Recognition of a DUF4188 domain-containing protein by a helical minibinder

A phenylalanine in a loop marked the binding site on the target, a DUF4188 domain-containing protein from the Terrabacteria group. Binder side chains gathered around it, and the site continued across a helical stretch rich in aliphatic residues and arginines. An 87-residue minibinder was mutated against this surface in steps, each made on the best design so far, called the template. All structures and outcomes described here were computed, and none was tested by experiment.

Target sequence: MAEIRTGRYGAEIDGDFVVFLIGARLNKPRHLLASVRDLGGRRRGMQAMLAELMAHPEKGLLGYRMGFPVIVQYWRSFEQLEAFARDPGDLHRPTWVEWFKRDPRGRTGIWHETFLVRAGEYEAIYDSVPEAGLAAAGRAAPLAGRSSARIRLRGEQVAESGGAPAS

Starting binder sequence: MNKIVKKLMDLIREDMADAADDEELAEFYVRMFMQAISILLKAGMISKDEAMELVDVLLDGVEDLDPDAYERLSRLLKRFKKEIERQ

The binder's second helix supplied most of the starting interface. Its Phe28, Arg31, Met32 and Gln35 surrounded target Phe68, while its Phe33, Ala36, Ile39, Leu40 and Ala43 covered a nonpolar patch made of target Leu26, Pro29, Leu32 and Val36. The first helix reached target Leu33, Arg37 and Arg44.

The first step changed binder aspartate 21 to asparagine and left predicted binding about the same. Neither side chain made lasting contact with the target from this loop position, so the charge apparently mattered little. The starting design remained the template.

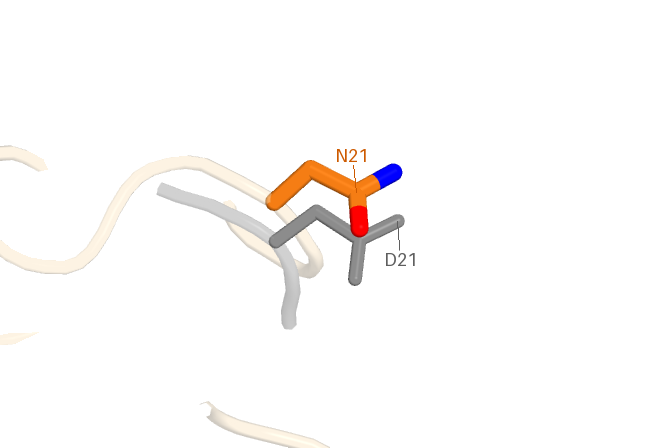
Aspartate 21 to asparagine, with the old side chain in gray and the new in orange; target residues, blue in other close-ups, were too distant to draw. Only one of the repeated predictions is pictured each time, with dashes for its possible hydrogen bonds; the text follows the consensus of the predictions, so the two can differ.

Mutating phenylalanine 28 to arginine brought a large predicted loss. In the second helix, Phe28 had rested against target Arg43 and Phe68, whereas the variant could not be placed reliably on the target. Arginine probably gave up a useful nonpolar surface while bringing positive charge close to that of Arg43. The mutation was discarded.

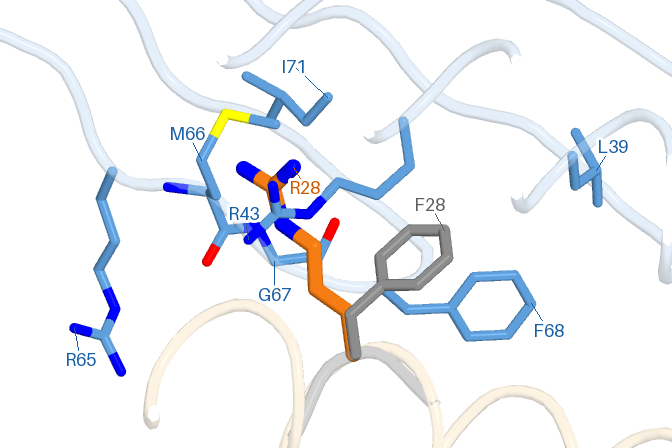
Phenylalanine 28 to arginine, overlaid on the template's pose, with target residues including Leu39, Arg43 and Phe68.

The next step combined leucine 8 to lysine with leucine 25 to proline, and the variant was predicted to bind far worse. Leu8 in the first helix had touched target Leu33, and Leu25 in the second had touched target Arg43. No dependable bound arrangement emerged after the change. Proline may have disturbed its helix, and lysine may have been poorly suited to a nonpolar neighbor, but the effects could not be separated. Neither was kept.

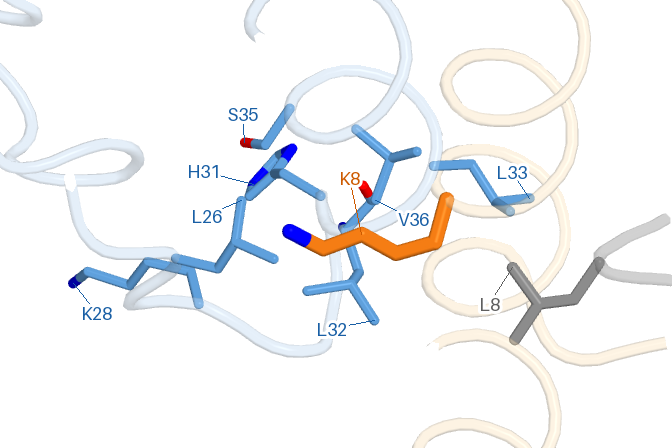
Leucine 8 to lysine, overlaid on the template's pose, with target residues including Leu32, Leu33 and Val36.

Lysine 7 to isoleucine, together with glutamine 35 to histidine, was computed to be unfavorable. Position 7 in the first helix touched target Leu33 with either side chain. Binder His35 lay against target Leu26 and Phe68 but lacked the hydrogen bond that glutamine had made to the Leu26 backbone. That missing bond was a plausible cause, although the pairing left it unproven. Despite a new contact between binder Phe28 and target Leu39, the template stayed as it was.

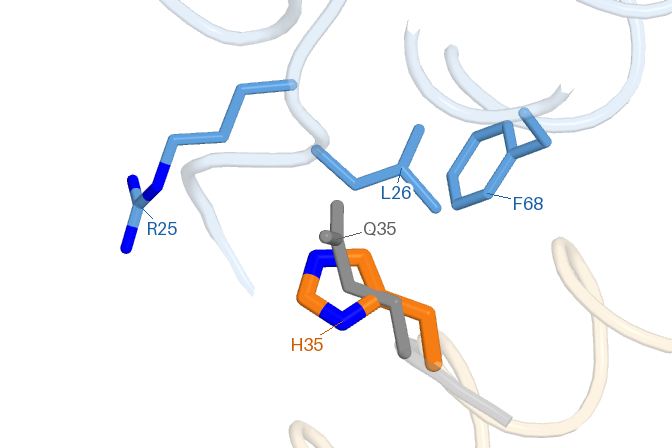
Glutamine 35 to histidine, beside target Arg25, Leu26 and Phe68.

Changing isoleucine 39 to valine gave a predicted gain. From the second helix, Ile39 had touched target Leu26, Pro29 and Leu32. Valine, shorter by one carbon, kept only Pro29, while binder Ile4 came into contact with target Leu33. The smaller side chain may have let the helices settle more comfortably on the target, since the local contacts alone did not explain the gain. The Val39 design became the template.

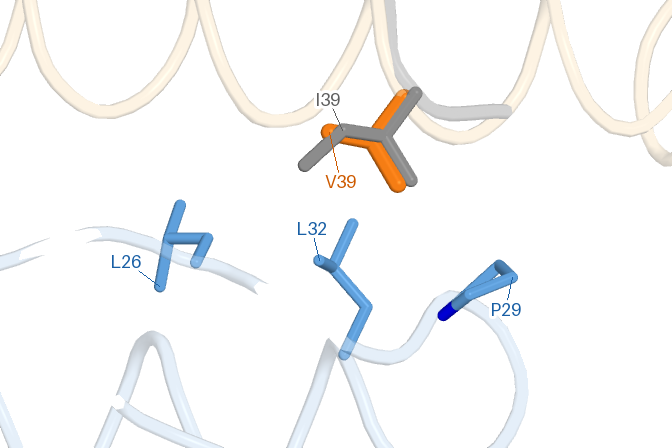
Isoleucine 39 to valine, beside target Leu26, Pro29 and Leu32.

Leucine 11 to glutamate made no appreciable difference to predicted binding. In the template, this first-helix leucine lay against target Val36. Glutamate instead touched target Leu33 and Arg37 and formed a salt bridge with the arginine, while binder Ile4 and Leu8 lost their hold on Leu33. The new ion pair seemed to be offset by the lost nonpolar contacts, and leucine was retained.

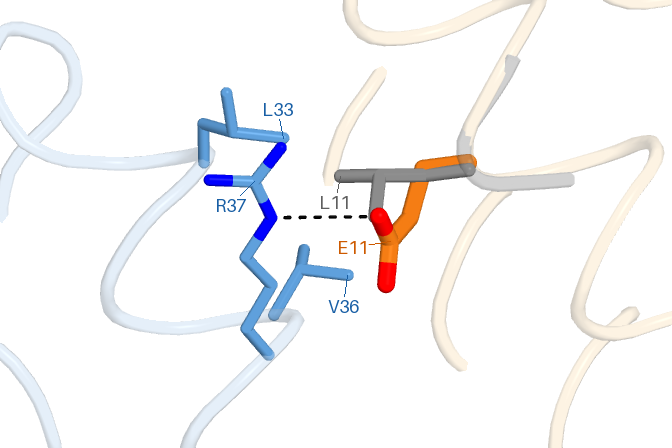
Leucine 11 to glutamate, with target Leu33, Val36 and Arg37.

The mutation of glutamine 35 to leucine was expected to hurt binding. Leucine preserved the contacts with target Leu26 and Phe68, but its side chain could not hydrogen bond to the Leu26 backbone. Made alone, this change strengthened the inference drawn from histidine: a backbone group in a target loop is costly to cover unless it receives a well-placed polar partner. Gln35 stayed.

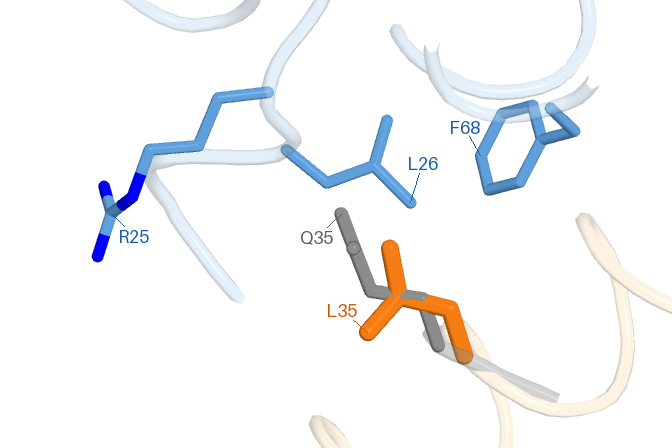
Glutamine 35 to leucine, with target Arg25, Leu26 and Phe68.

Aspartate 18 to glutamate was computed to be neutral. Either acid formed a salt bridge from the first helix to target Arg44, so the extra length was tolerated. Binder Glu24 also gained contact with target Met66, including a hydrogen bond to its backbone, but this brought no evident benefit and the template was unchanged.

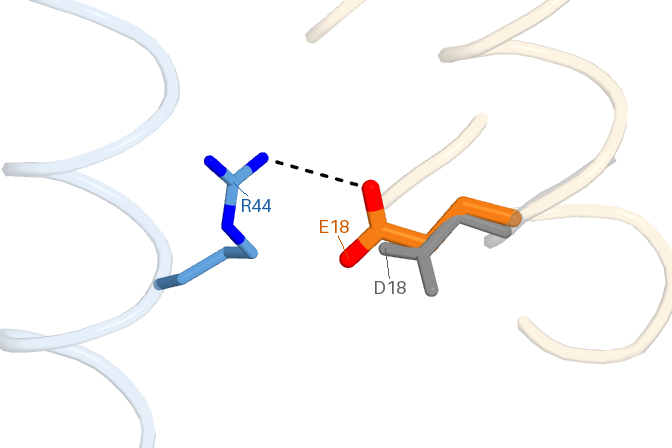
Aspartate 18 to glutamate, next to target Arg44.

With phenylalanine 28 changed to glutamine, the design was predicted to bind worse. Phe28 had touched target Arg43, Gly67 and Phe68. Glutamine kept the latter two and hydrogen bonded to the Gly67 backbone, but let go of Arg43. Elsewhere, binder Asp15 and Asp18 gained hydrogen bonds to target Gly41 and Arg42, respectively. Meanwhile Asp18 lost its salt bridge, binder Leu25 left target Arg43, and binder Arg31 left target Phe68. The new polar contacts apparently could not replace the fit of the aromatic ring, and the mutation was dropped.

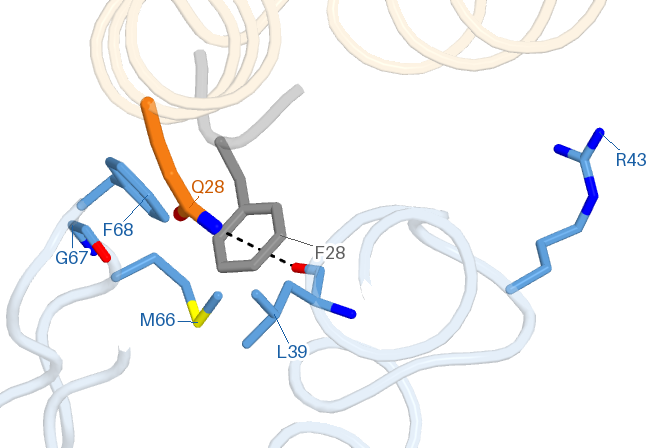
Phenylalanine 28 to glutamine, among target Leu39, Arg43, Met66, Gly67 and Phe68.

Phenylalanine 33 to aspartate was computed to be strongly unfavorable. The ring had extended from the second helix onto target Val36, and without it the binder's position on the target became uncertain. A short, charged side chain was probably a poor partner for valine, and it may also have weakened the packing of the binder's own helices. Phe33 was kept.

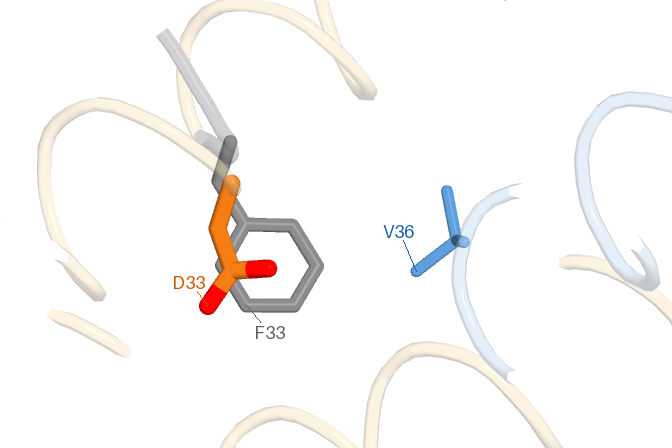
Phenylalanine 33 to aspartate, next to target Val36.

Aspartate 18 to glutamine and alanine 36 to valine, made together, produced a large predicted loss. Gln18 replaced the salt bridge to target Arg44 with a hydrogen bond. In the second helix, the new valine touched target Leu32 as alanine had, but neighboring binder Gln35 no longer lay against target Leu26. A branched side chain may have crowded this close approach, although the loss could not be assigned to either mutation alone. Both were set aside.

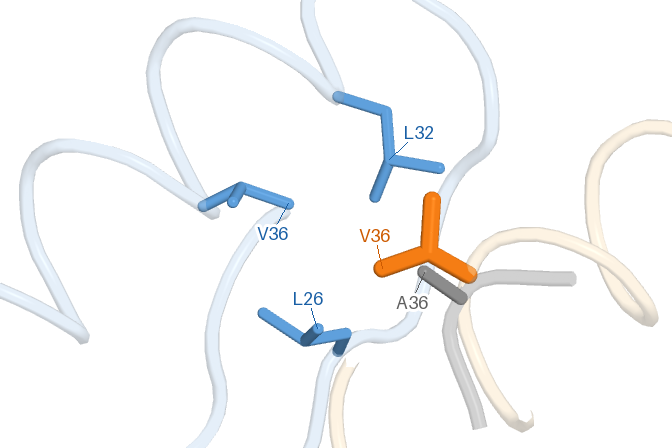
Binder alanine 36 to valine, with target Leu26, Leu32 and Val36.

Changing glutamate 24 to methionine was expected to hurt. This second-helix glutamate had only grazed target Arg43, Gln47 and Met66, and methionine likewise just brushed Arg43 and Met66. Such marginal contacts did not explain the result, though a longer-range attraction between the acid and the target's arginines may have been lost. The template kept Glu24.

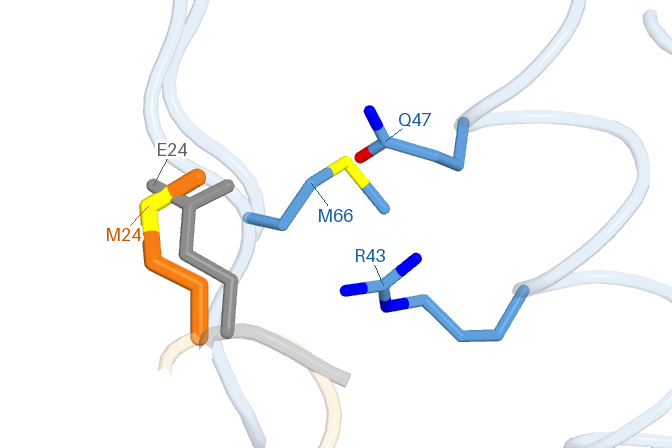
Glutamate 24 to methionine, near target Arg43, Gln47 and Met66.

Phenylalanine 28 to arginine was then tried on the Val39 template, and it was again predicted to bind far worse. The ring's contacts with target Arg43, Gly67 and Phe68 gave way to a complex with no reliable geometry, and the mutation was rejected. Arginine had now fared worse than neutral glutamine at this position, consistent with a charge penalty added to the loss of the ring.

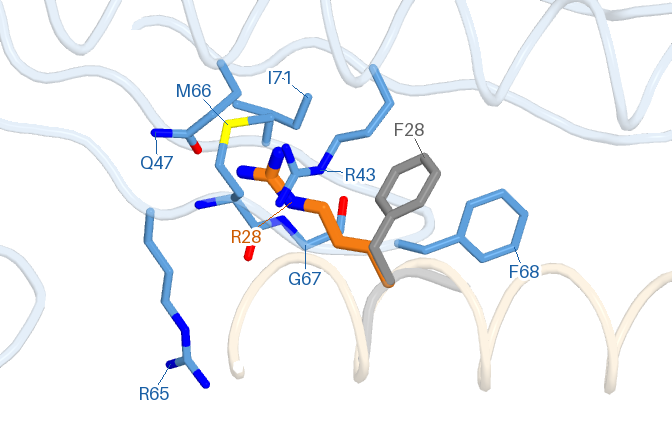
Phenylalanine 28 to arginine, overlaid on the Val39 template's pose, with target residues including Arg43, Gly67 and Phe68.

The step from aspartate 18 to phenylalanine was computed to be favorable. The salt bridge to target Arg44 disappeared, and the new side chain lay against that same arginine. Binder Phe28 also exchanged its contact with target Gly67 for one with Leu39. Arginine offers a flat guanidinium group and an aliphatic stem as well as a charge, and covering these may have been worth more than an ion pair competing with water. Phe18 joined Val39 in the template.

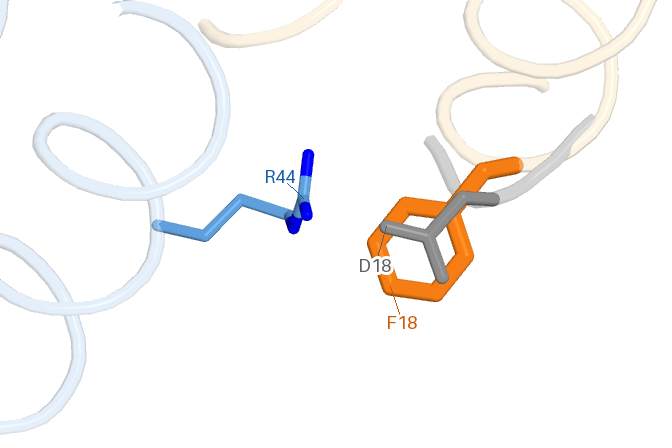
Aspartate 18 to phenylalanine, next to target Arg44.

Leucine 8 to threonine, paired with glutamate 27 to aspartate, was expected to help. Thr8 maintained the contact with target Leu33, while position 27 in the second helix had no persistent target partner before or after. Binder Val39 gained contact with target Leu32, as binder Lys7 drew away from target Leu33 and binder Phe28 from target Leu39. These shifts suggested a small reseating of the binder, but they neither explained the gain nor showed which mutation caused it. Both were carried forward.

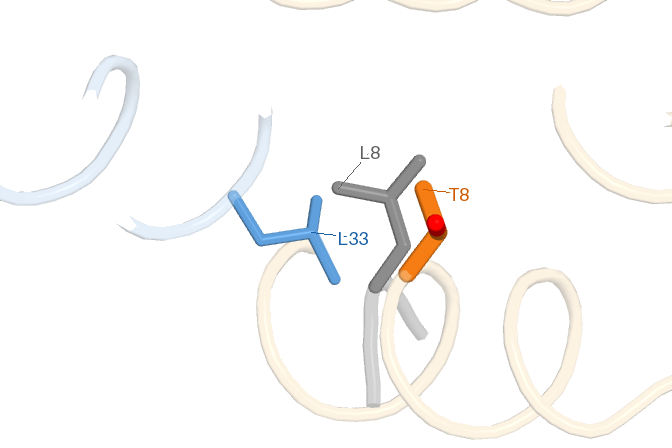
Leucine 8 to threonine, next to target Leu33.

After aspartate 15 was changed to serine, predicted binding was essentially unchanged. Neither residue engaged the target steadily from this first-helix position. A contact appeared between binder Asp66 and target Met1 without apparent consequence, and the mutation was not adopted.

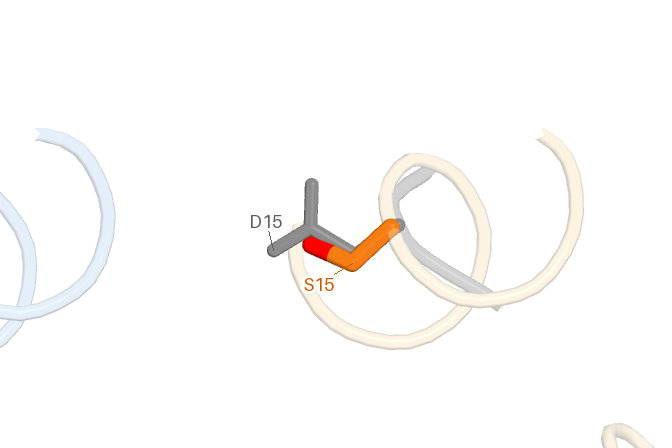
Aspartate 15 to serine, with no target residue near enough to draw.

Serine 38 to threonine gave neither a predicted gain nor a loss. Although it adjoined Val39 in the binder's second helix, this position made no sustained target contact with either side chain, so the added methyl group presumably had nothing to engage. Serine was retained.

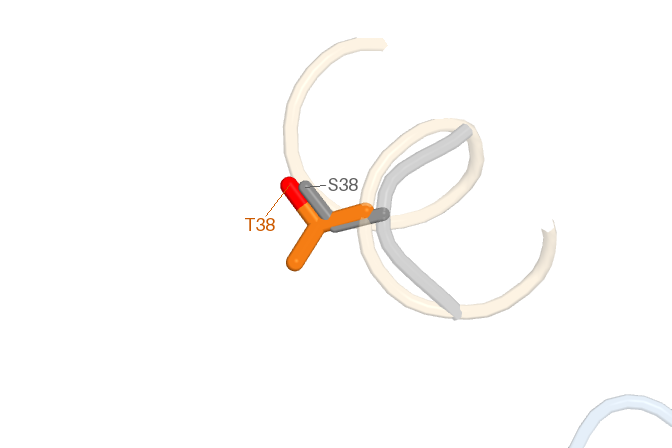
Serine 38 to threonine, with no target residue within drawing range.

Lysine 7 to tyrosine, combined with alanine 43 to tyrosine, led to a large predicted loss. Tyr7 lay against target Leu33, which lysine had only skimmed in this template, and Tyr43 in the second helix touched target Pro29 as alanine had. However, binder Ile4 and Thr8 lost target Leu33, and binder Ala36 lost target Leu32. One or both bulky rings may have propped the helices away from the surface. The pair was discarded.

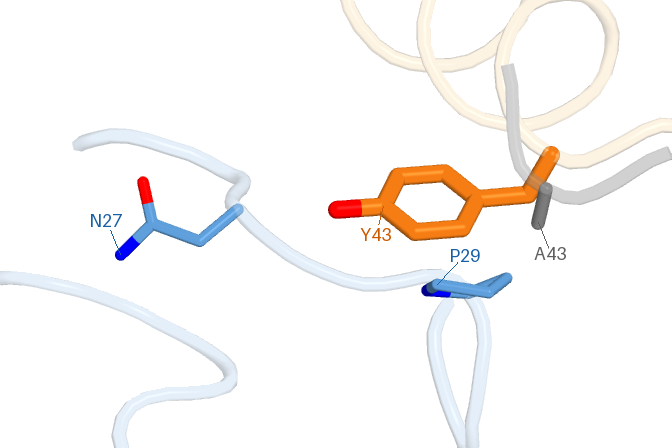
Alanine 43 to tyrosine, beside target Asn27 and Pro29.

The best design carried four mutations: leucine 8 to threonine, aspartate 18 to phenylalanine, glutamate 27 to aspartate and isoleucine 39 to valine. It was predicted to bind far better than the starting design, and its interface was modelled with confidence.

Final binder sequence: MNKIVKKTMDLIREDMAFAADDEELADFYVRMFMQAISVLLKAGMISKDEAMELVDVLLDGVEDLDPDAYERLSRLLKRFKKEIERQ

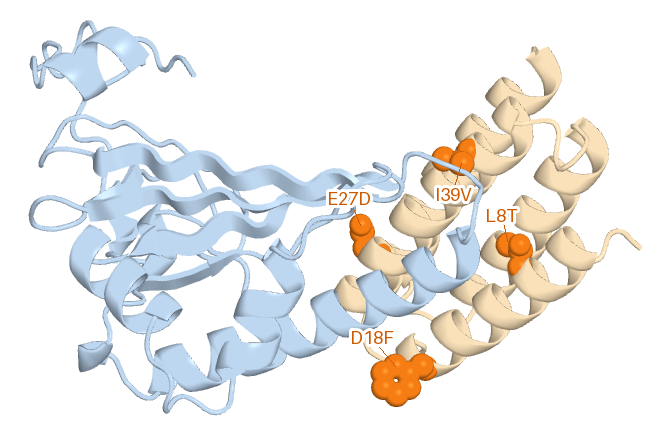
The final complex, with the target in pale blue, the binder in pale orange and the side chains that differed from the start as orange spheres.

Overall, the predictions favored a closely fitting, mostly nonpolar binder face with selected hydrogen bonds. They preferred phenylalanine at binder position 28 against target Arg43 and Phe68, at 33 against target Val36, and at 18 against target Arg44, where the ring did better than a salt bridge. Position 35 favored glutamine, which bonded to the backbone of target Leu26, and position 39 favored valine over isoleucine beside target Pro29. Binder Tyr29, Arg31, Met32 and Leu40 also contributed contacts but were never varied.

The case for keeping Leu25 and the small alanines at binder positions 36 and 43 rested on paired mutations, as did the case for Thr8 and Asp27. The predictions argued against charge at 28 or 33, against removing the acid at 24 and, less certainly, against proline in the second helix or added bulk facing target Pro29, Leu32 and Leu33. Extra salt bridges and hydrogen bonds brought no predicted benefit when they came at the expense of nonpolar fit.